Engineer: Which surface of the target does the binder cover?

Analyst: A patch of beta strands, with an adjoining loop and a bit of helix, on the double-stranded RNA-binding (DRBM) domain of ribonuclease 3 from Psychromonas ingrahamii. All structures and binding outcomes here are computed predictions, not laboratory measurements.

Engineer: The target sequence is: DPKTRLQEHLQSRKQPLPIYEVLEIKGEAHNQRFTMSCSIDGLKSVQGQGTSRRKAEQIAANKMLDSLSG

The starting nanobody, numbered sequentially rather than by an antibody scheme, is: QVQLVESGGGSVQAGGSLRLSCAASGSNFSNYAFGWFRQAPGKEREGVAALYSPAGLIYYANSVKGRFTVSLDNAKNTVYLQMNSLKPEDTALYYCAAREGFTIRWTLPEKYDYWGQGTQVTVSA

Predicted structure:
Amino acid sequence: DPKTRLQEHLQSRKQPLPIYEVLEIKGEAHNQRFTMSCSIDGLKSVQGQGTSRRKAEQIAANKMLDSLSG
Amino acid sequence: QVQLVESGGGSVQAGGSLRLSCAASGSNFSNYAFGWFRQAPGKEREGVAALYSPAGLIYYANSVKGRFTVSLDNAKNTVYLQMNSLKPEDTALYYCAAREGFTIRWTLPEKYDYWGQGTQVTVSA
């Protein structure tokens, strides 16, 4: 789970936990697309999109993990 | 066809209170966001408050925090703006706006598809 991995990465370095924020929800009630941001204190935020809040957060967390690794 | 009708505007002395109402009709509003905007003469329309009930998201402009409260009565499809401790600078034409879904850019009028006619609020010193 990318959210868990990101949290563990930051905690091992004694850094603040990531903040997730809903940026947009589009579509009809039964067919929605969520855009979520993931930000870490002082760093540029990343975004993820998915069919649920959780899926969008997972995608955003993965993108943040990728940016931290390289 | 979505319609929004504001009411509850009027004249009040500084320090007073007013409660604005926005009755929504013409759709299922369970996945709608609602916003309150205001426009004073010679100024741009500005966001005052917004609410997206499915996610429990509520936003206020800094100028009204602690004084204004937005709420929704789901049974009546009616959005309220309780305005307390009113100041002369709150004088404006107040609009209700609506959109399906949510946006963090809640202060941008172009993000809302439906608008009411506005209700005038006048606060005298």

What does I104K do in the binder's CDR3?

Analyst: The starting design has no reliable pose, so Ile104 has no known partners. With lysine, it is predicted to bind worse. The pose stays uncertain, leaving no contacts to explain why.

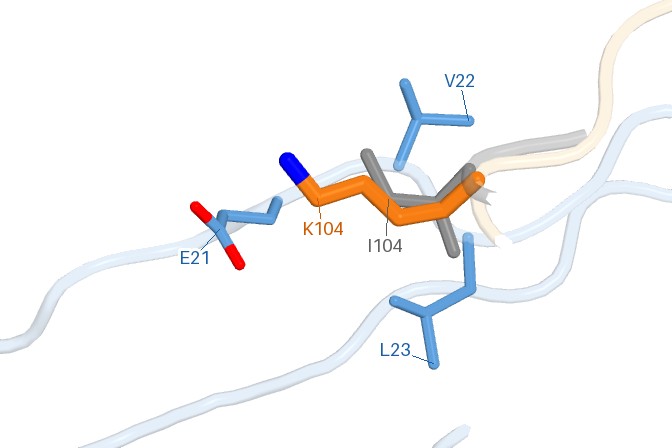
I104K near target Glu21, Val22 and Leu23, with the old side chain gray, the new one orange and target residues blue. Only one of the repeated predictions is pictured each time, with dashes for its possible hydrogen bonds; the discussion ignores those that don't recur across predictions.

Engineer: And F102L, in the same loop?

Analyst: Phe102 cannot be placed on the target yet either. The variant is predicted to bind worse and also lacks a dependable pose.

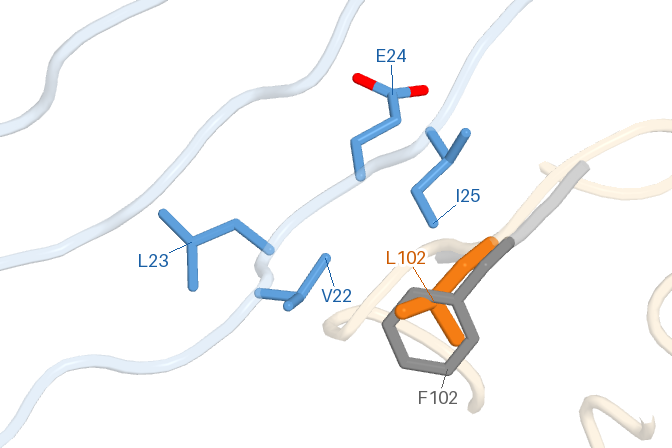
F102L beside target Val22, Leu23, Glu24 and Ile25.

Engineer: What about T103M, between those positions?

Analyst: Thr103's contacts are equally unknown. Predicted binding is worse, again without a settled interface to interpret. The starting design stays.

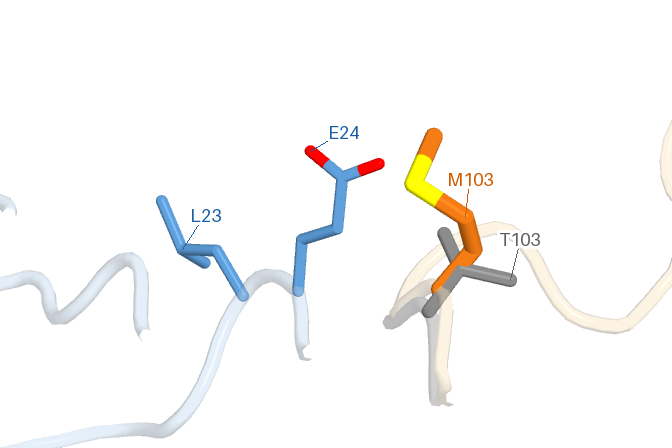
T103M near target Leu23 and Glu24.

Engineer: E100K reverses a charge in CDR3. What happens?

Analyst: Glu100 has no established partner, and with lysine the design is predicted to bind better. A pose emerges in which Lys100 forms a salt bridge with target Glu28. Attraction probably replaces repulsion at this acidic loop. The mutation is carried forward.

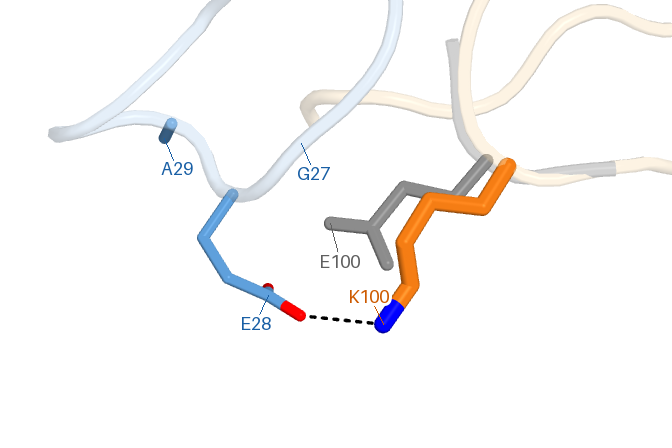
E100K with target Gly27, Glu28 and Ala29.

Engineer: How does F29L in CDR1 fare on top of that?

Analyst: Phe29 makes no consistent contact with the target. The mutant is predicted to bind better, although Leu29 makes none either. The contacts don't explain the gain, though an effect on loop shape is possible. The best design so far is now E100K+F29L.

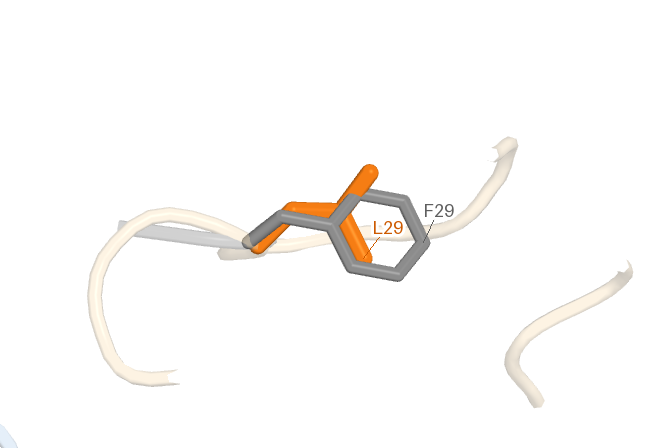
F29L, with no target residue close enough to draw.

Engineer: And R99N, at the base of CDR3?

Analyst: Arg99 has no regular partner on the target. Predicted binding hardly changes, and Asn99 finds no partner either, so the charge seems to matter little. Arginine stays.

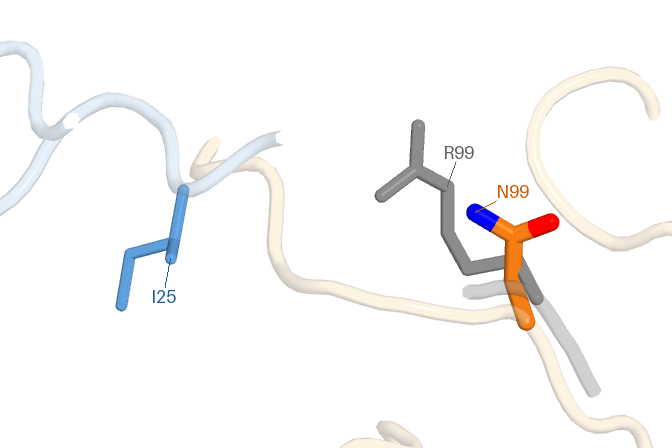
R99N near target Ile25.

Engineer: What does T103L do now that there is a pose?

Analyst: Thr103 only grazes target Leu23 and Glu24. The leucine version is predicted to bind worse, so it is dropped. Leu103 rests against Glu24, but an acidic residue may offer little reward for a greasy neighbor.

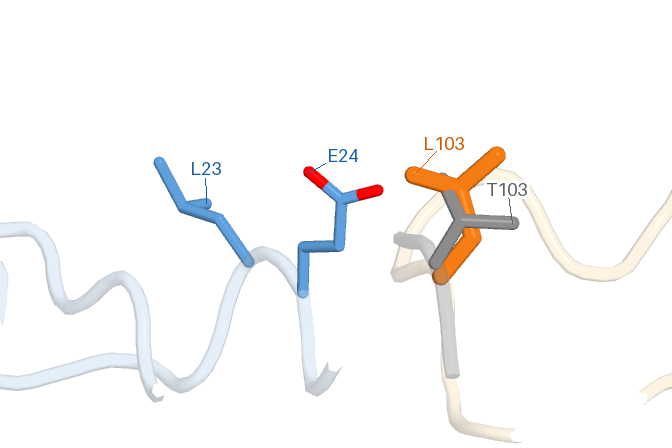
T103L beside target Leu23 and Glu24.

Engineer: Suppose F102L is made again, on this background?

Analyst: Here Phe102 lies against target Val22, Leu23 and Ile25, and its backbone hydrogen-bonds to that of Ile25. With leucine, the design is predicted to bind far worse and loses its reliable pose. The smaller, branched side chain probably cannot cover this hydrophobic stretch as the ring does. Phe102 stays.

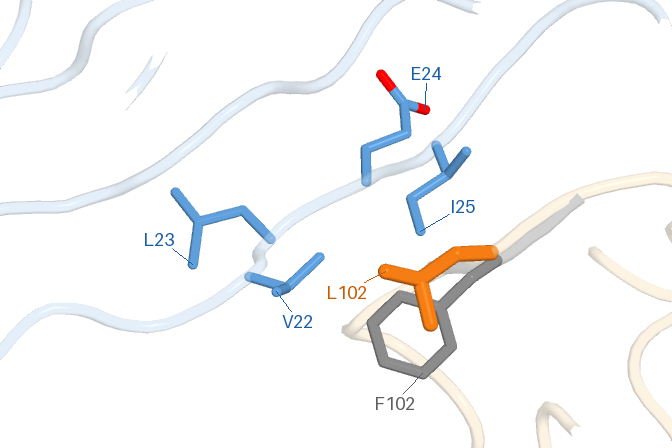
F102L laid onto the earlier design's pose, with target Val22, Leu23, Glu24 and Ile25.

Engineer: Over in CDR2, what about A55Q?

Analyst: Ala55 just brushes target Ile25 and the helix residue Arg53. This round's design is predicted to bind far better. Gln55 reaches target Phe34 and settles against it, plausibly filling space that alanine leaves open while keeping a polar, uncharged tip. The best design so far becomes E100K+F29L+A55Q.

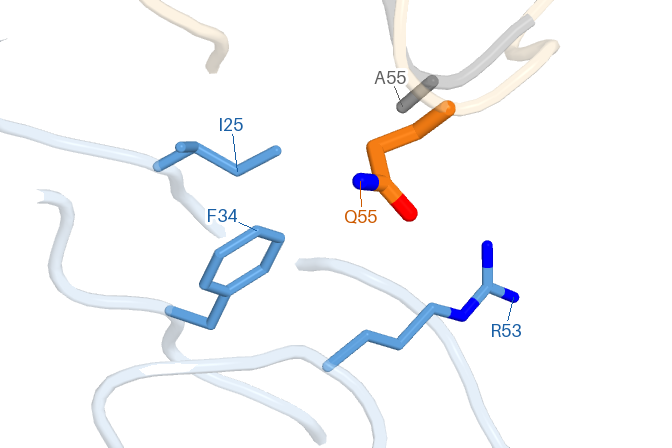
A55Q among target Ile25, Phe34 and Arg53.

Engineer: And L57F, nearby in CDR2?

Analyst: Leu57 sits against target Val22, and the replacement is predicted to bind worse. Phe57 still meets Val22. Elsewhere, binder Gln55 gains contact with Ile25 and a hydrogen bond to Arg53, and binder Phe102 reaches Glu24, while binder Asn31 loses its contact with target Ala29. The bulkier ring may shift the whole nanobody, and the added contacts evidently don't compensate. Leucine is kept.

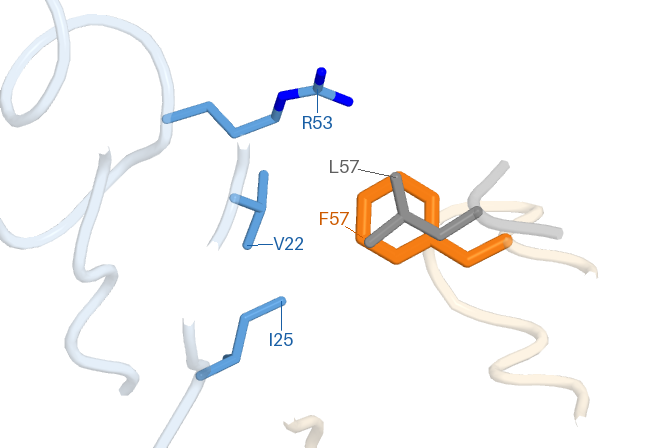
L57F with target Val22, Ile25 and Arg53.

Engineer: Does E110S, later in CDR3, change anything?

Analyst: Glu110 has no lasting contact with the target. The variant is predicted to bind about as well, and Ser110 also stays clear of the interface, which likely explains the indifference. It is not adopted.

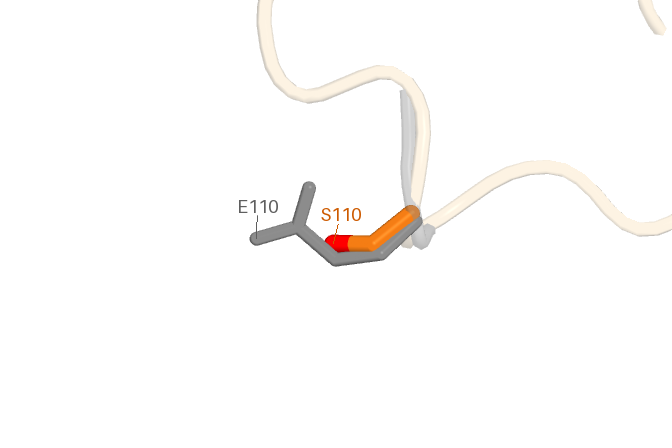
E110S, with no target residue within drawing range.

Engineer: What about a ring at position 103, with T103F?

Analyst: Thr103 still only skims target Leu23 and Glu24. Predicted binding stays roughly level. Phe103 leans on Glu24, as leucine does, so touching that residue seems to earn little. The contacts don't show why the ring is tolerated better than leucine. Threonine remains.

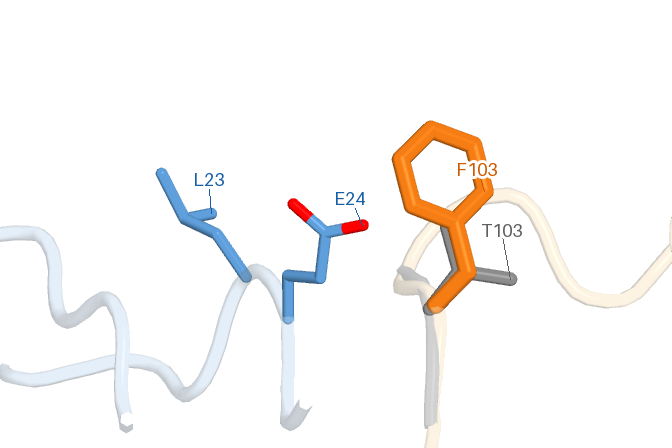
T103F beside target Leu23 and Glu24.

Engineer: G101V adds a side chain in CDR3. How does that go?

Analyst: Gly101 lightly touches target Ile25. With valine, predicted binding is far worse, even though Val101 presses against Ile25 and Lys26. It may crowd the strand or prevent a backbone shape that glycine allows. Glycine is retained.

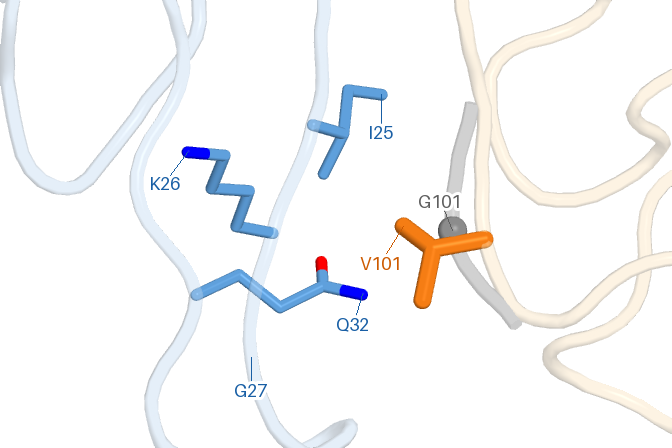
G101V near target Ile25, Lys26, Gly27 and Gln32.

Engineer: And F102Y, which adds a hydroxyl to the ring?

Analyst: Phe102 covers target Val22, Leu23 and Ile25, with its backbone bond to Ile25. The tyrosine design is predicted to bind far worse and is discarded. Tyr102 keeps all of this and adds Glu24, so the contacts alone don't explain the drop. Perhaps the hydroxyl is costly to bury. Together with the leucine result, this suggests a site that needs both the ring's shape and its nonpolar character.

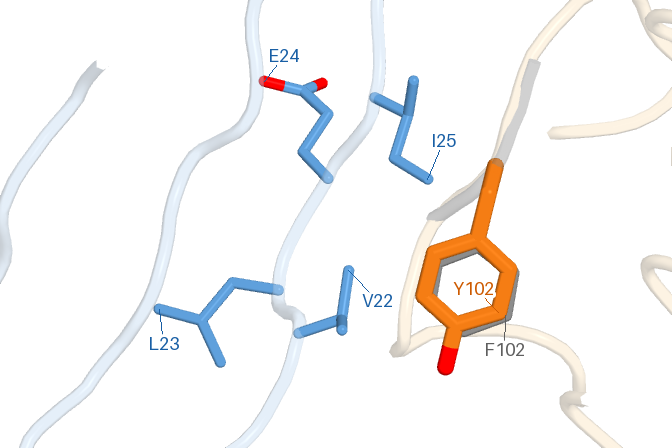
F102Y against target Val22, Leu23, Glu24 and Ile25.

Engineer: What happens with Q55K?

Analyst: Gln55 rests on target Phe34. Lysine there is predicted to bind far worse, and no trustworthy pose remains. Its positive charge may be repelled by target Arg53 nearby, a problem neither alanine nor glutamine has. Gln55 stays.

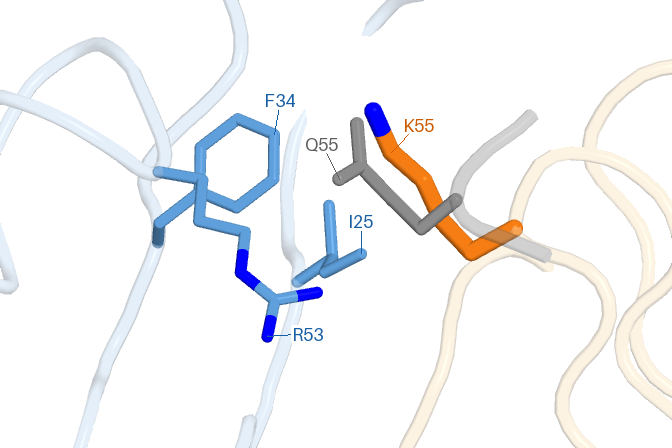
Q55K with target Ile25, Phe34 and Arg53.

Engineer: And N31I in CDR1?

Analyst: Asn31 hydrogen-bonds to the backbone of target Gly27 and to Gln32, and lies against Ala29. The mutant is predicted to bind much the same. Ile31 gives up those hydrogen bonds and nestles against Glu28 and Ala29, so packing may offset the lost polar contacts. Asparagine is kept.

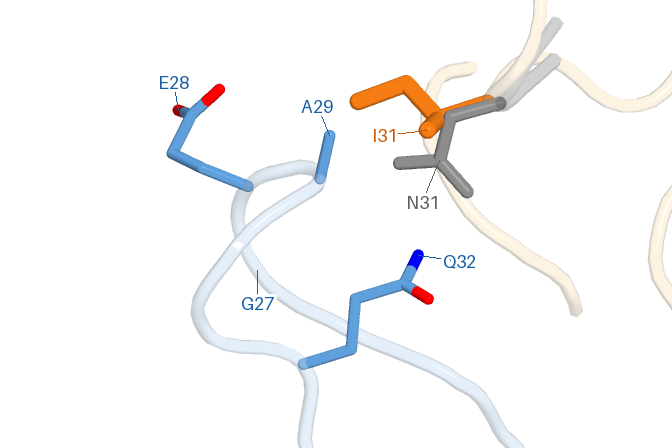
N31I beside target Gly27, Glu28, Ala29 and Gln32.

Engineer: Which design comes out best overall?

Analyst: F29L+A55Q+E100K, which is predicted to bind far better than the starting design and has a confidently modelled interface.

Its sequence is: QVQLVESGGGSVQAGGSLRLSCAASGSNLSNYAFGWFRQAPGKEREGVAALYSPQGLIYYANSVKGRFTVSLDNAKNTVYLQMNSLKPEDTALYYCAARKGFTIRWTLPEKYDYWGQGTQVTVSA

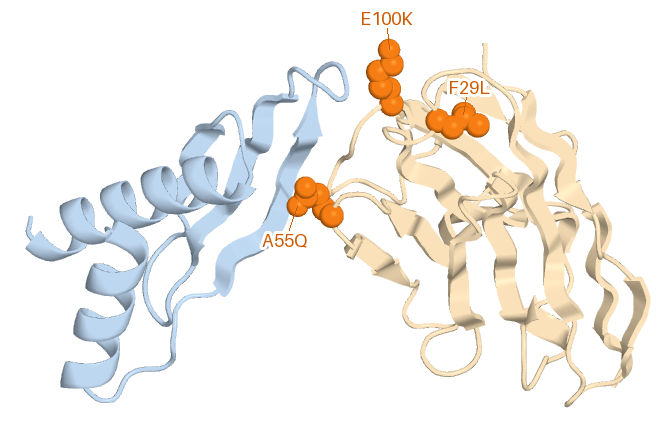
The whole final complex, with the target pale blue, the binder pale orange and the side chains that differ from the start as orange spheres.

Engineer: So what does this target want from a binder?

Analyst: The predictions favor a CDR3 that pairs with the target's strand. Binder Phe102 and Ile104 make backbone hydrogen bonds to target Ile25 and Leu23, respectively. The phenylalanine covers Val22, Leu23 and Ile25, while the isoleucine lies on Glu21 and Leu23. Just before them, the predictions favor glycine at binder position 101 and a positive charge at 100, facing target Glu28.

In CDR2, they favor uncharged glutamine at 55 against target Phe34 and leucine at 57 against Val22. Binder Tyr52 also rests on Ile25 and hydrogen-bonds to Gln32, though no round tests it. In CDR1, position 31 accepts asparagine or isoleucine, and leucine is preferred at 29 for reasons the contacts don't reveal.

They disfavor leucine or tyrosine at binder position 102, valine at 101, lysine at 55 or 104, and phenylalanine at 57. Larger hydrophobic residues at 103 bring no predicted benefit, and across these rounds extra contact alone is a poor guide to predicted binding.